# Side-chain changes in a minibinder against a bacterial PAS domain-containing protein

The target is a bacterial PAS domain-containing protein.

Target sequence: MPALPDDLPSRVLGGSPDAILICDPKGTVRYWNAAAERVFGFSATEALGASMDLIIPERLRVRHWTGWEATLRTGVTRYGEGQMLAVPALHKDGRQISIEFSIQLLKGAGGQIEWVVAVLRDVTERYGREKLLRTRLKALEAQAALQAGARPEEAGKEAEQPPSTSARE

Starting binder: SLSPDEQEDDDQYMLFFARQAINIARANPNLSKDDLFALLRFLKEIKREAPDAEEAQEAAEEAERLLRAQLAQ

This is the structural model for those sequences.
Amino acid sequence: MPALPDDLPSRVLGGSPDAILICDPKGTVRYWNAAAERVFGFSATEALGASMDLIIPERLRVRHWTGWEATLRTGVTRYGEGQMLAVPALHKDGRQISIEFSIQLLKGAGGQIEWVVAVLRDVTERYGREKLLRTRLKALEAQAALQAGARPEEAGKEAEQPPSTSARE
Amino acid sequence: SLSPDEQEDDDQYMLFFARQAINIARANPNLSKDDLFALLRFLKEIKREAPDAEEAQEAAEEAERLLRAQLAQ
Repeated sequence: MPALPDDLPSRVLGGSPDAILICDPKGTVRYWNAAAERVFGFSATEALGASMDLIIPERLRVRHWTGWEATLRTGVTRYGEGQMLAVPALHKDGRQISIEFSIQLLKGAGGQIEWVVAVLRDVTERYGREKLLRTRLKALEAQAALQAGARPEEAGKEAEQPPSTSARE
Repeated sequence: SLSPDEQEDDDQYMLFFARQAINIARANPNLSKDDLFALLRFLKEIKREAPDAEEAQEAAEEAERLLRAQLAQ
């Protein structure tokens, strides 16, 4: 069975259609692939050595770093479990984008977490459409409830509930 | 101040952290008291910042329950 080329892992990371970034435990960017350049607008030269603050909306930085610390102190992530969430991030031009991401924590020889690897996608358009659909559904449900409450009960289905001792009605 | 769209986006982030706190509590049944108090403070702030986000509130409350059970040991 032929061995994998030594450079294959780096080619996989560099050529991934998903954005991949790697940080040290302080949240300093140490790897930033071509897809990350496209998603966030920062070149690898701009991102390497910078804090993750560069893609975190200022209003969320305190929460982000508190959650970051908790994750690193306890060493817990759960890959591929549960529904991914679309969370806000910043593009270089200042606009907000929405990303879905997963995190892998890599330990060094001493057992301490040395690398935080994030794999992510820009879901701004898909998530925006989902929000619009939810808003429209809520509006339709609210309108239907108002119309039902304004109409006389006619179809006899109201009589199905006998007057129980419940005053909750 | 946040627009309703920005608040909805931020609520997703709060939900993410609340779920992570559940994962931490379940995977670490013997957290130090310092870690337990830090996580409980974090969850209090999540609940404050996402007051109308039912999923984030529910996740934060579950995480709190798990962490407080460890404090009672």

All structures and binding outcomes here come from a computer model, and none has been measured experimentally.

## The binder's first helix

Q: The binder's Ala27 rests against Val76 in a target loop. What does A27E do?

A: Predicted affinity rises, and this mutant becomes the current lead. Glu27 lies against the target's Arg78. A longer, negatively charged side chain probably suits that positive neighbour.

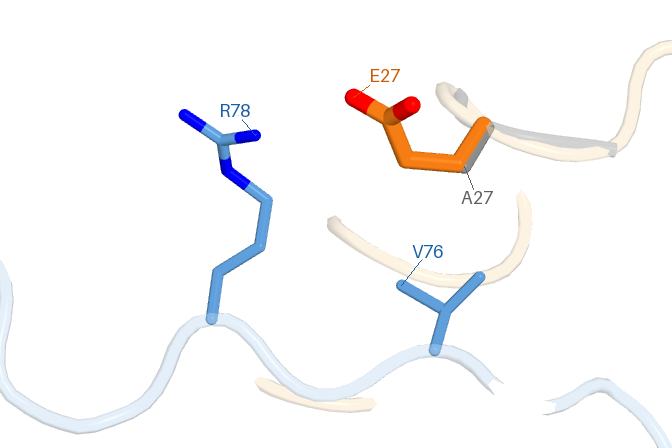
A27E, with the old side chain in gray, the new one in orange and the target's Val76 and Arg78 in blue. In every panel, a dashed line is a polar contact in that particular model; the discussion ignores those that don't recur across predictions.

Q: Asp10 of the binder touches the target's Arg59 and Leu60, forming a salt bridge with the arginine. How does D10V compare with the current lead?

A: Computed binding goes down, so Asp10 stays. Val10 meets the target's Arg63 instead, while the binder's Asp9 pairs with Arg59 and gives up its bonds to the target's Tyr127 and Lys131. Removing one charge seems to disturb a wider polar network.

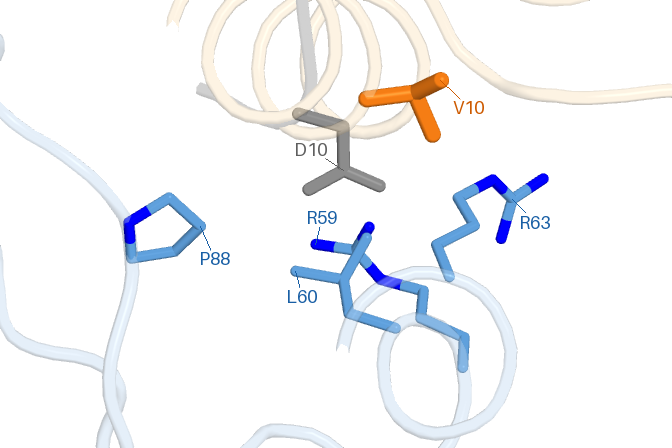
D10V beside target residues Arg59, Leu60, Arg63 and Pro88.

Q: The binder's Ile24 nestles against the target's Ala70 and Thr74. What follows from I24Y?

A: The modelled interaction gets much weaker, and Ile24 is kept. Tyr24 still touches Thr74 but trades Ala70 for the target's Val76. A long aromatic side chain may fit poorly where a compact, branched one sits close to the target helix.

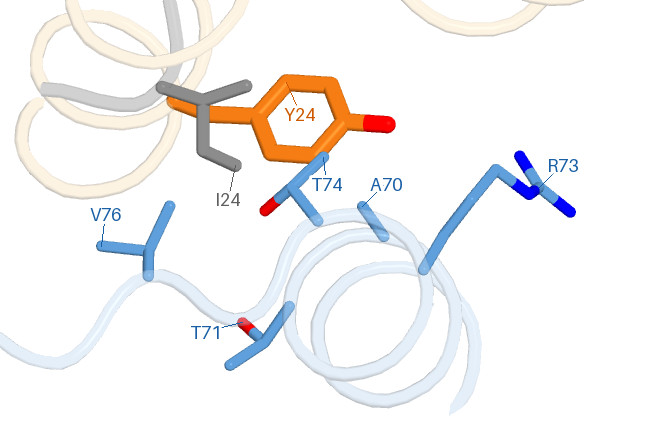
I24Y with the target's Ala70, Thr71, Arg73, Thr74 and Val76.

Q: Asn23 of the binder only grazes the target's Val76. What is the effect of N23A?

A: Predicted affinity is about the same, and the change is not adopted. Ala23 is similarly peripheral, while the binder's Gln20 gains a hydrogen bond to the backbone of Val76. The asparagine's amide appears to contribute little.

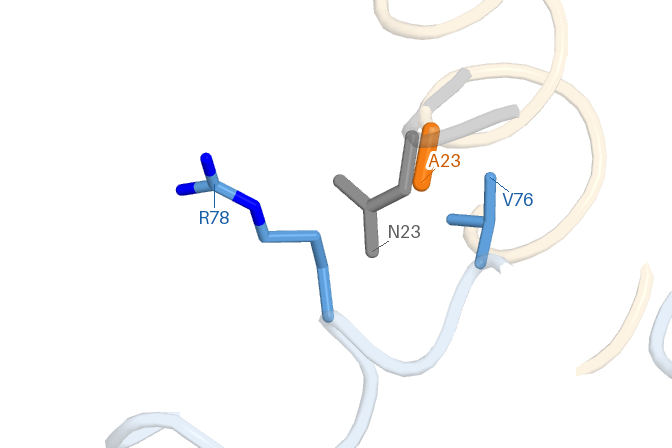
N23A near Val76 and Arg78 of the target.

Q: The binder's Tyr13 contacts the target's Leu60, Val87 and Pro88 and hydrogen-bonds to its His64. How does Y13L fare?

A: The two are roughly level by the score, so the current lead keeps tyrosine. Leu13 holds on to Leu60 and Val87 without the hydrogen bond, and the binder's Gln12 picks up the target's Ala86. Covering the nonpolar patch may be what matters here.

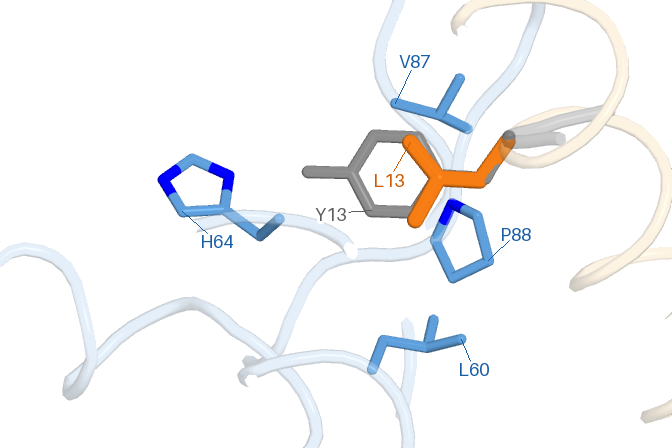
Y13L among target residues Leu60, His64, Val87 and Pro88.

## Along the target helix from Arg59 to Arg73

Q: Ala38, on the binder's second helix, has no lasting contact with the target. What happens with A38F?

A: This change is expected to enhance affinity, and it joins Glu27 in the current lead. Phe38 spreads over the target's Thr66, Glu69, Ala70 and Arg73, although the binder's Phe16 leaves the target's Tyr79. The ring probably fills space that alanine cannot reach, burying the carbon-rich parts of these side chains.

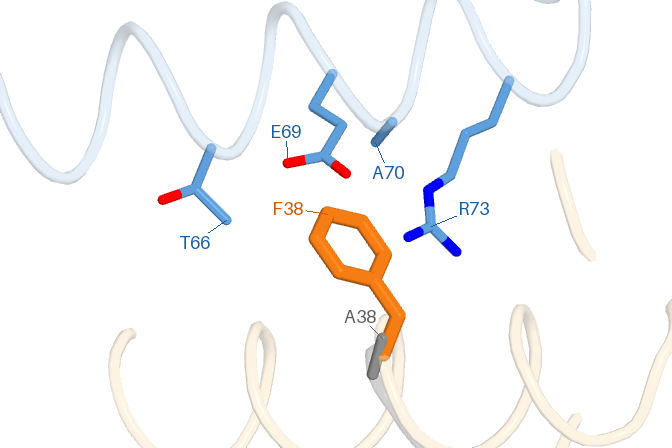
A38F facing the target's Thr66, Glu69, Ala70 and Arg73.

Q: Leu2, in the binder's N-terminal loop, leans on the target's Arg59. What does L2S do?

A: Computed binding hardly moves, and Leu2 remains. Ser2 only brushes Arg59, but the binder's Glu6 forms a salt bridge with it. That pairing may compensate, or the leucine contact may be worth little.

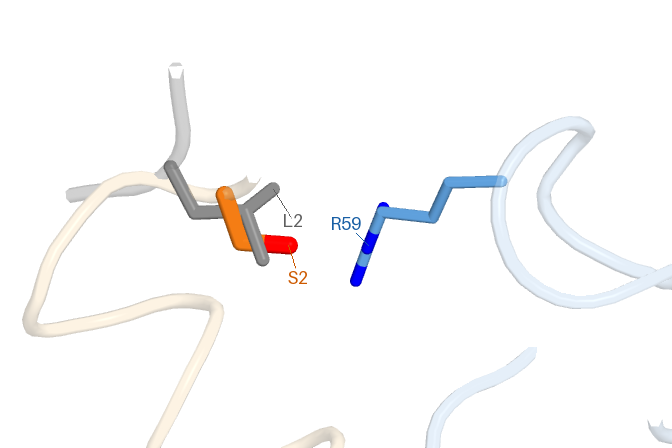
L2S next to the target's Arg59.

Q: The binder's Tyr13 still touches the target's Leu60, Val87 and Pro88, with a hydrogen bond to His64. What comes of removing its hydroxyl through Y13F?

A: Predicted affinity holds steady, leaving the current lead as it is. Phe13 contacts the target's Leu60, Arg63, His64 and Pro88. Elsewhere, the binder's Phe17 and Gln20 lose their links to the target's Arg63 and Thr71, respectively. As with leucine, the hydrogen bond to His64 looks dispensable.

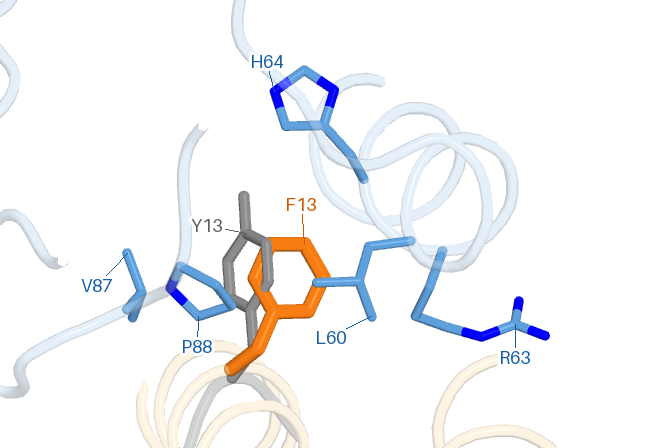
Y13F with target residues Leu60, Arg63, His64, Val87 and Pro88.

Q: The binder's Tyr13 covers the patch around the target's Leu60, its Phe42 lies on the target's Arg63, Thr66 and Gly67, and its Glu49 forms a salt bridge with Arg63. How does Y13L+F42W+E49D compare?

A: The mutant is superior by the score, and all three changes enter the current lead. Leu13 touches the target's Leu60 and Val87, Trp42 spans its Thr66, Gly67 and Ala70, and Asp49 rests against Arg63 while keeping the salt bridge. The binder's Phe16 also regains the target's Tyr79.

The larger ring may better cover the shallow surface left by glycine and alanine, and the shorter acid may sit more snugly against the arginine. Y13L alone is neutral in an earlier mutant, but neither of the other changes is tried alone, so the credit cannot be assigned.

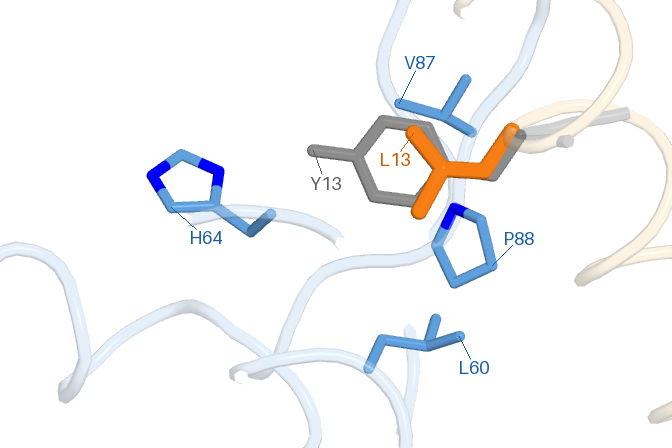
Y13L, one of the three changes, with the target's Leu60, His64, Val87 and Pro88.

Q: The binder's Glu8 touches the target's Lys131, its Phe17 meets the target's Arg63 and Gly67, and its Phe38 covers the target's Thr66, Glu69, Ala70 and Arg73. What results from E8S+F17D+F38I?

A: Predicted affinity falls, and none of these changes is carried forward. Ser8 has no stable partner, and Ile38 no longer reaches Thr66. Asp17 gains a salt bridge with Arg63 and a hydrogen bond to the target's Tyr79. Lost packing, or the cost of partly burying a charge, may outweigh those bonds, but no single change can be blamed.

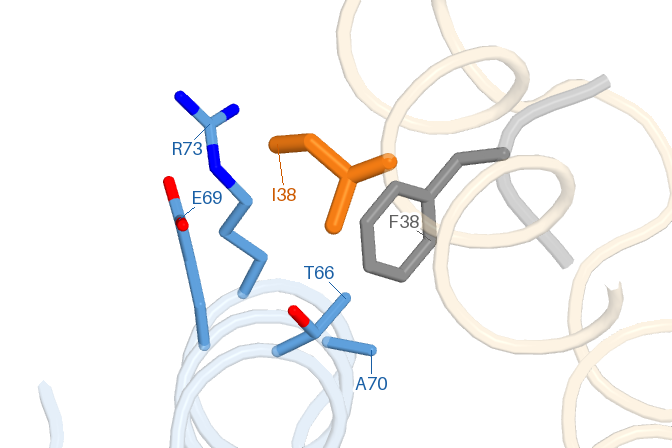
F38I, one of the three changes, with the target's Thr66, Glu69, Ala70 and Arg73.

## Around the target's Arg63 and the loop bearing Arg78

Q: In the current lead, the binder's Glu45 makes only glancing contact with the target's Thr66. What does E45D do?

A: The modelled interaction is about as strong as before, and Glu45 stays. Asp45 has no persistent target contact, while the binder's Gln20 gains a hydrogen bond to the backbone of the target's Val76. Shortening such a marginal side chain probably leaves little to lose.

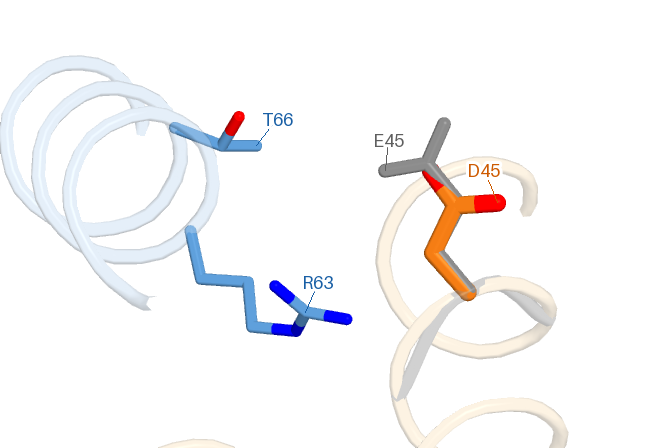
E45D near the target's Arg63 and Thr66.

Q: Arg19, on the binder's first helix, skims the target's Gln83 and Leu85. How does R19T fare?

A: Computed binding is essentially unchanged, so Arg19 is retained. Thr19 touches and hydrogen-bonds to the target's Arg78. The binder's Phe16 shifts from the target's Tyr79 to Arg78 and Leu85, and the binder's Ile24 loses the target's Ala70. These gains and losses may cancel.

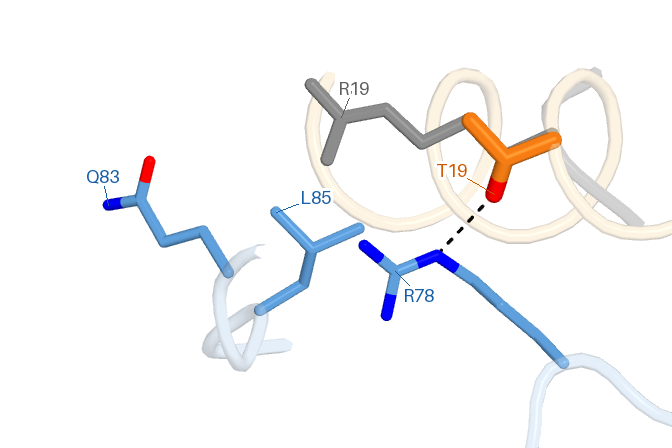
R19T with target residues Arg78, Gln83 and Leu85.

Q: The binder's Asp49 lies against the target's Arg63 and forms a salt bridge with it. What follows from D49I?

A: The change is expected to reduce affinity and is set aside. Ile49 still touches Arg63 but cannot pair with its charge. Since both glutamate and aspartate make that salt bridge, the missing negative charge is the likely cause, though contacts elsewhere also shift.

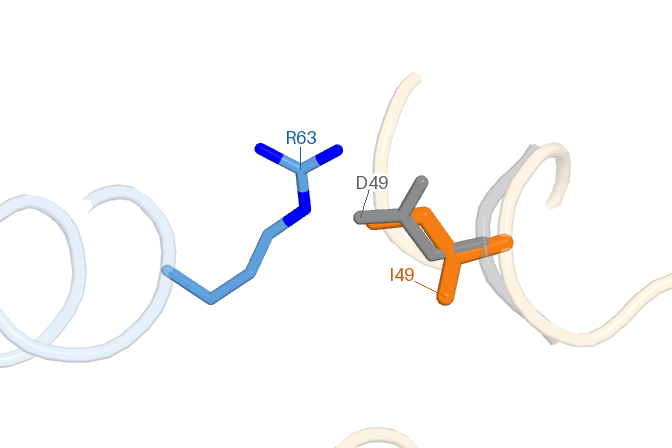
D49I beside Arg63 of the target.

Q: Trp42 of the binder stretches across the target's Thr66, Gly67 and Ala70. What is the effect of W42T?

A: Predicted affinity falls sharply, and the current lead keeps Trp42. Thr42 reaches only Thr66. Phenylalanine and tryptophan both cover Gly67, which suggests that it takes a large side chain to fill the space over this part of the helix.

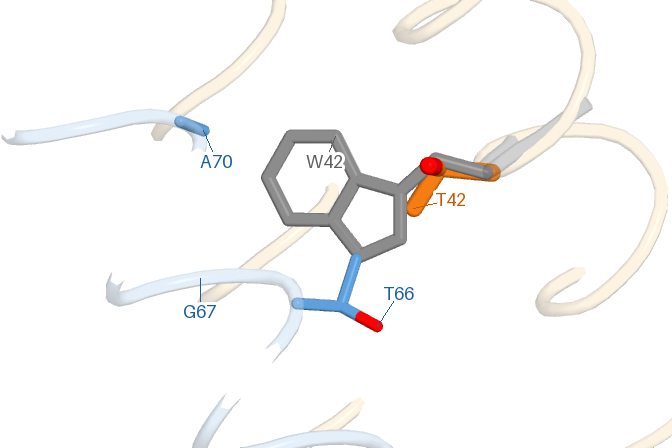
W42T opposite the target's Thr66, Gly67 and Ala70.

Q: The binder's Phe17 sits against the target's Arg63 and Gly67. How does F17N compare?

A: The mutant is about equal by the score, and Phe17 stays. Asn17 makes only faint contact with those residues, while the binder's Phe16 gains the target's Leu85. The contacts do not clearly explain why losing this ring costs so little.

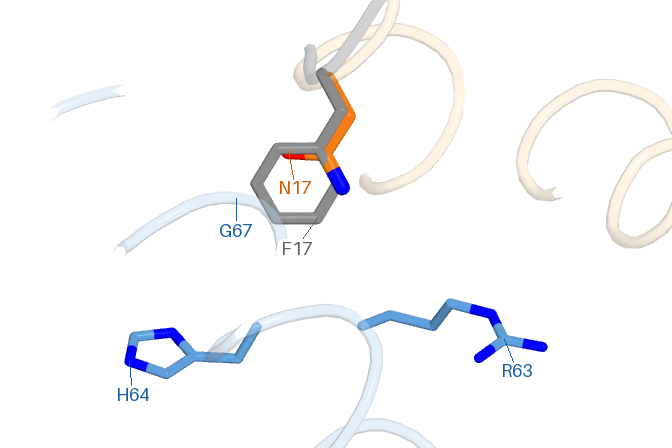
F17N with the target's Arg63, His64 and Gly67.

## The whole interface

The best design overall carries Y13L+A27E+A38F+F42W+E49D. Its predicted affinity is far above that of the starting binder, and its interface is modelled with confidence.

Final binder: SLSPDEQEDDDQLMLFFARQAINIARENPNLSKDDLFFLLRWLKEIKRDAPDAEEAQEAAEEAERLLRAQLAQ

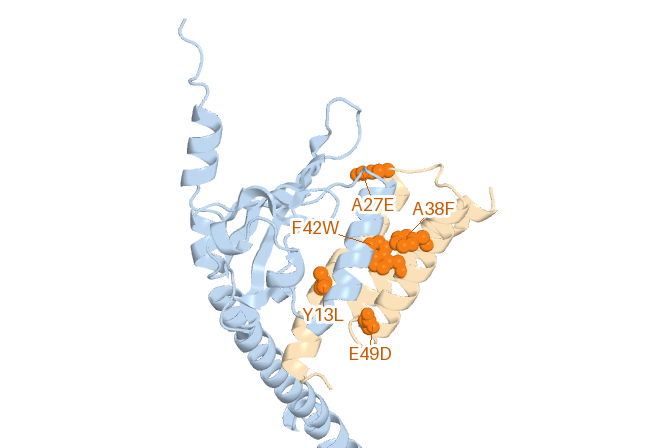
The final complex, with the target in pale blue, the binder in pale orange and side chains that differ from the start as orange spheres.

The predictions favor a binder that covers the target helix from Thr66 to Thr74 with well-fitted nonpolar side chains: large aromatics at binder positions 38 and 42, and a compact isoleucine at 24. Around that core they favor acids at binder positions 10, 27 and 49, facing the target's Arg59, Arg78 and Arg63, respectively. Binder position 13 accepts leucine, phenylalanine or tyrosine against the target's Leu60, and positions 2, 17, 19, 23 and 45 tolerate the single changes tried.

By the same predictions, the things to avoid are a bulky tyrosine at binder position 24, a small residue at 38 or 42, and a nonpolar replacement for the acid at 10 or 49.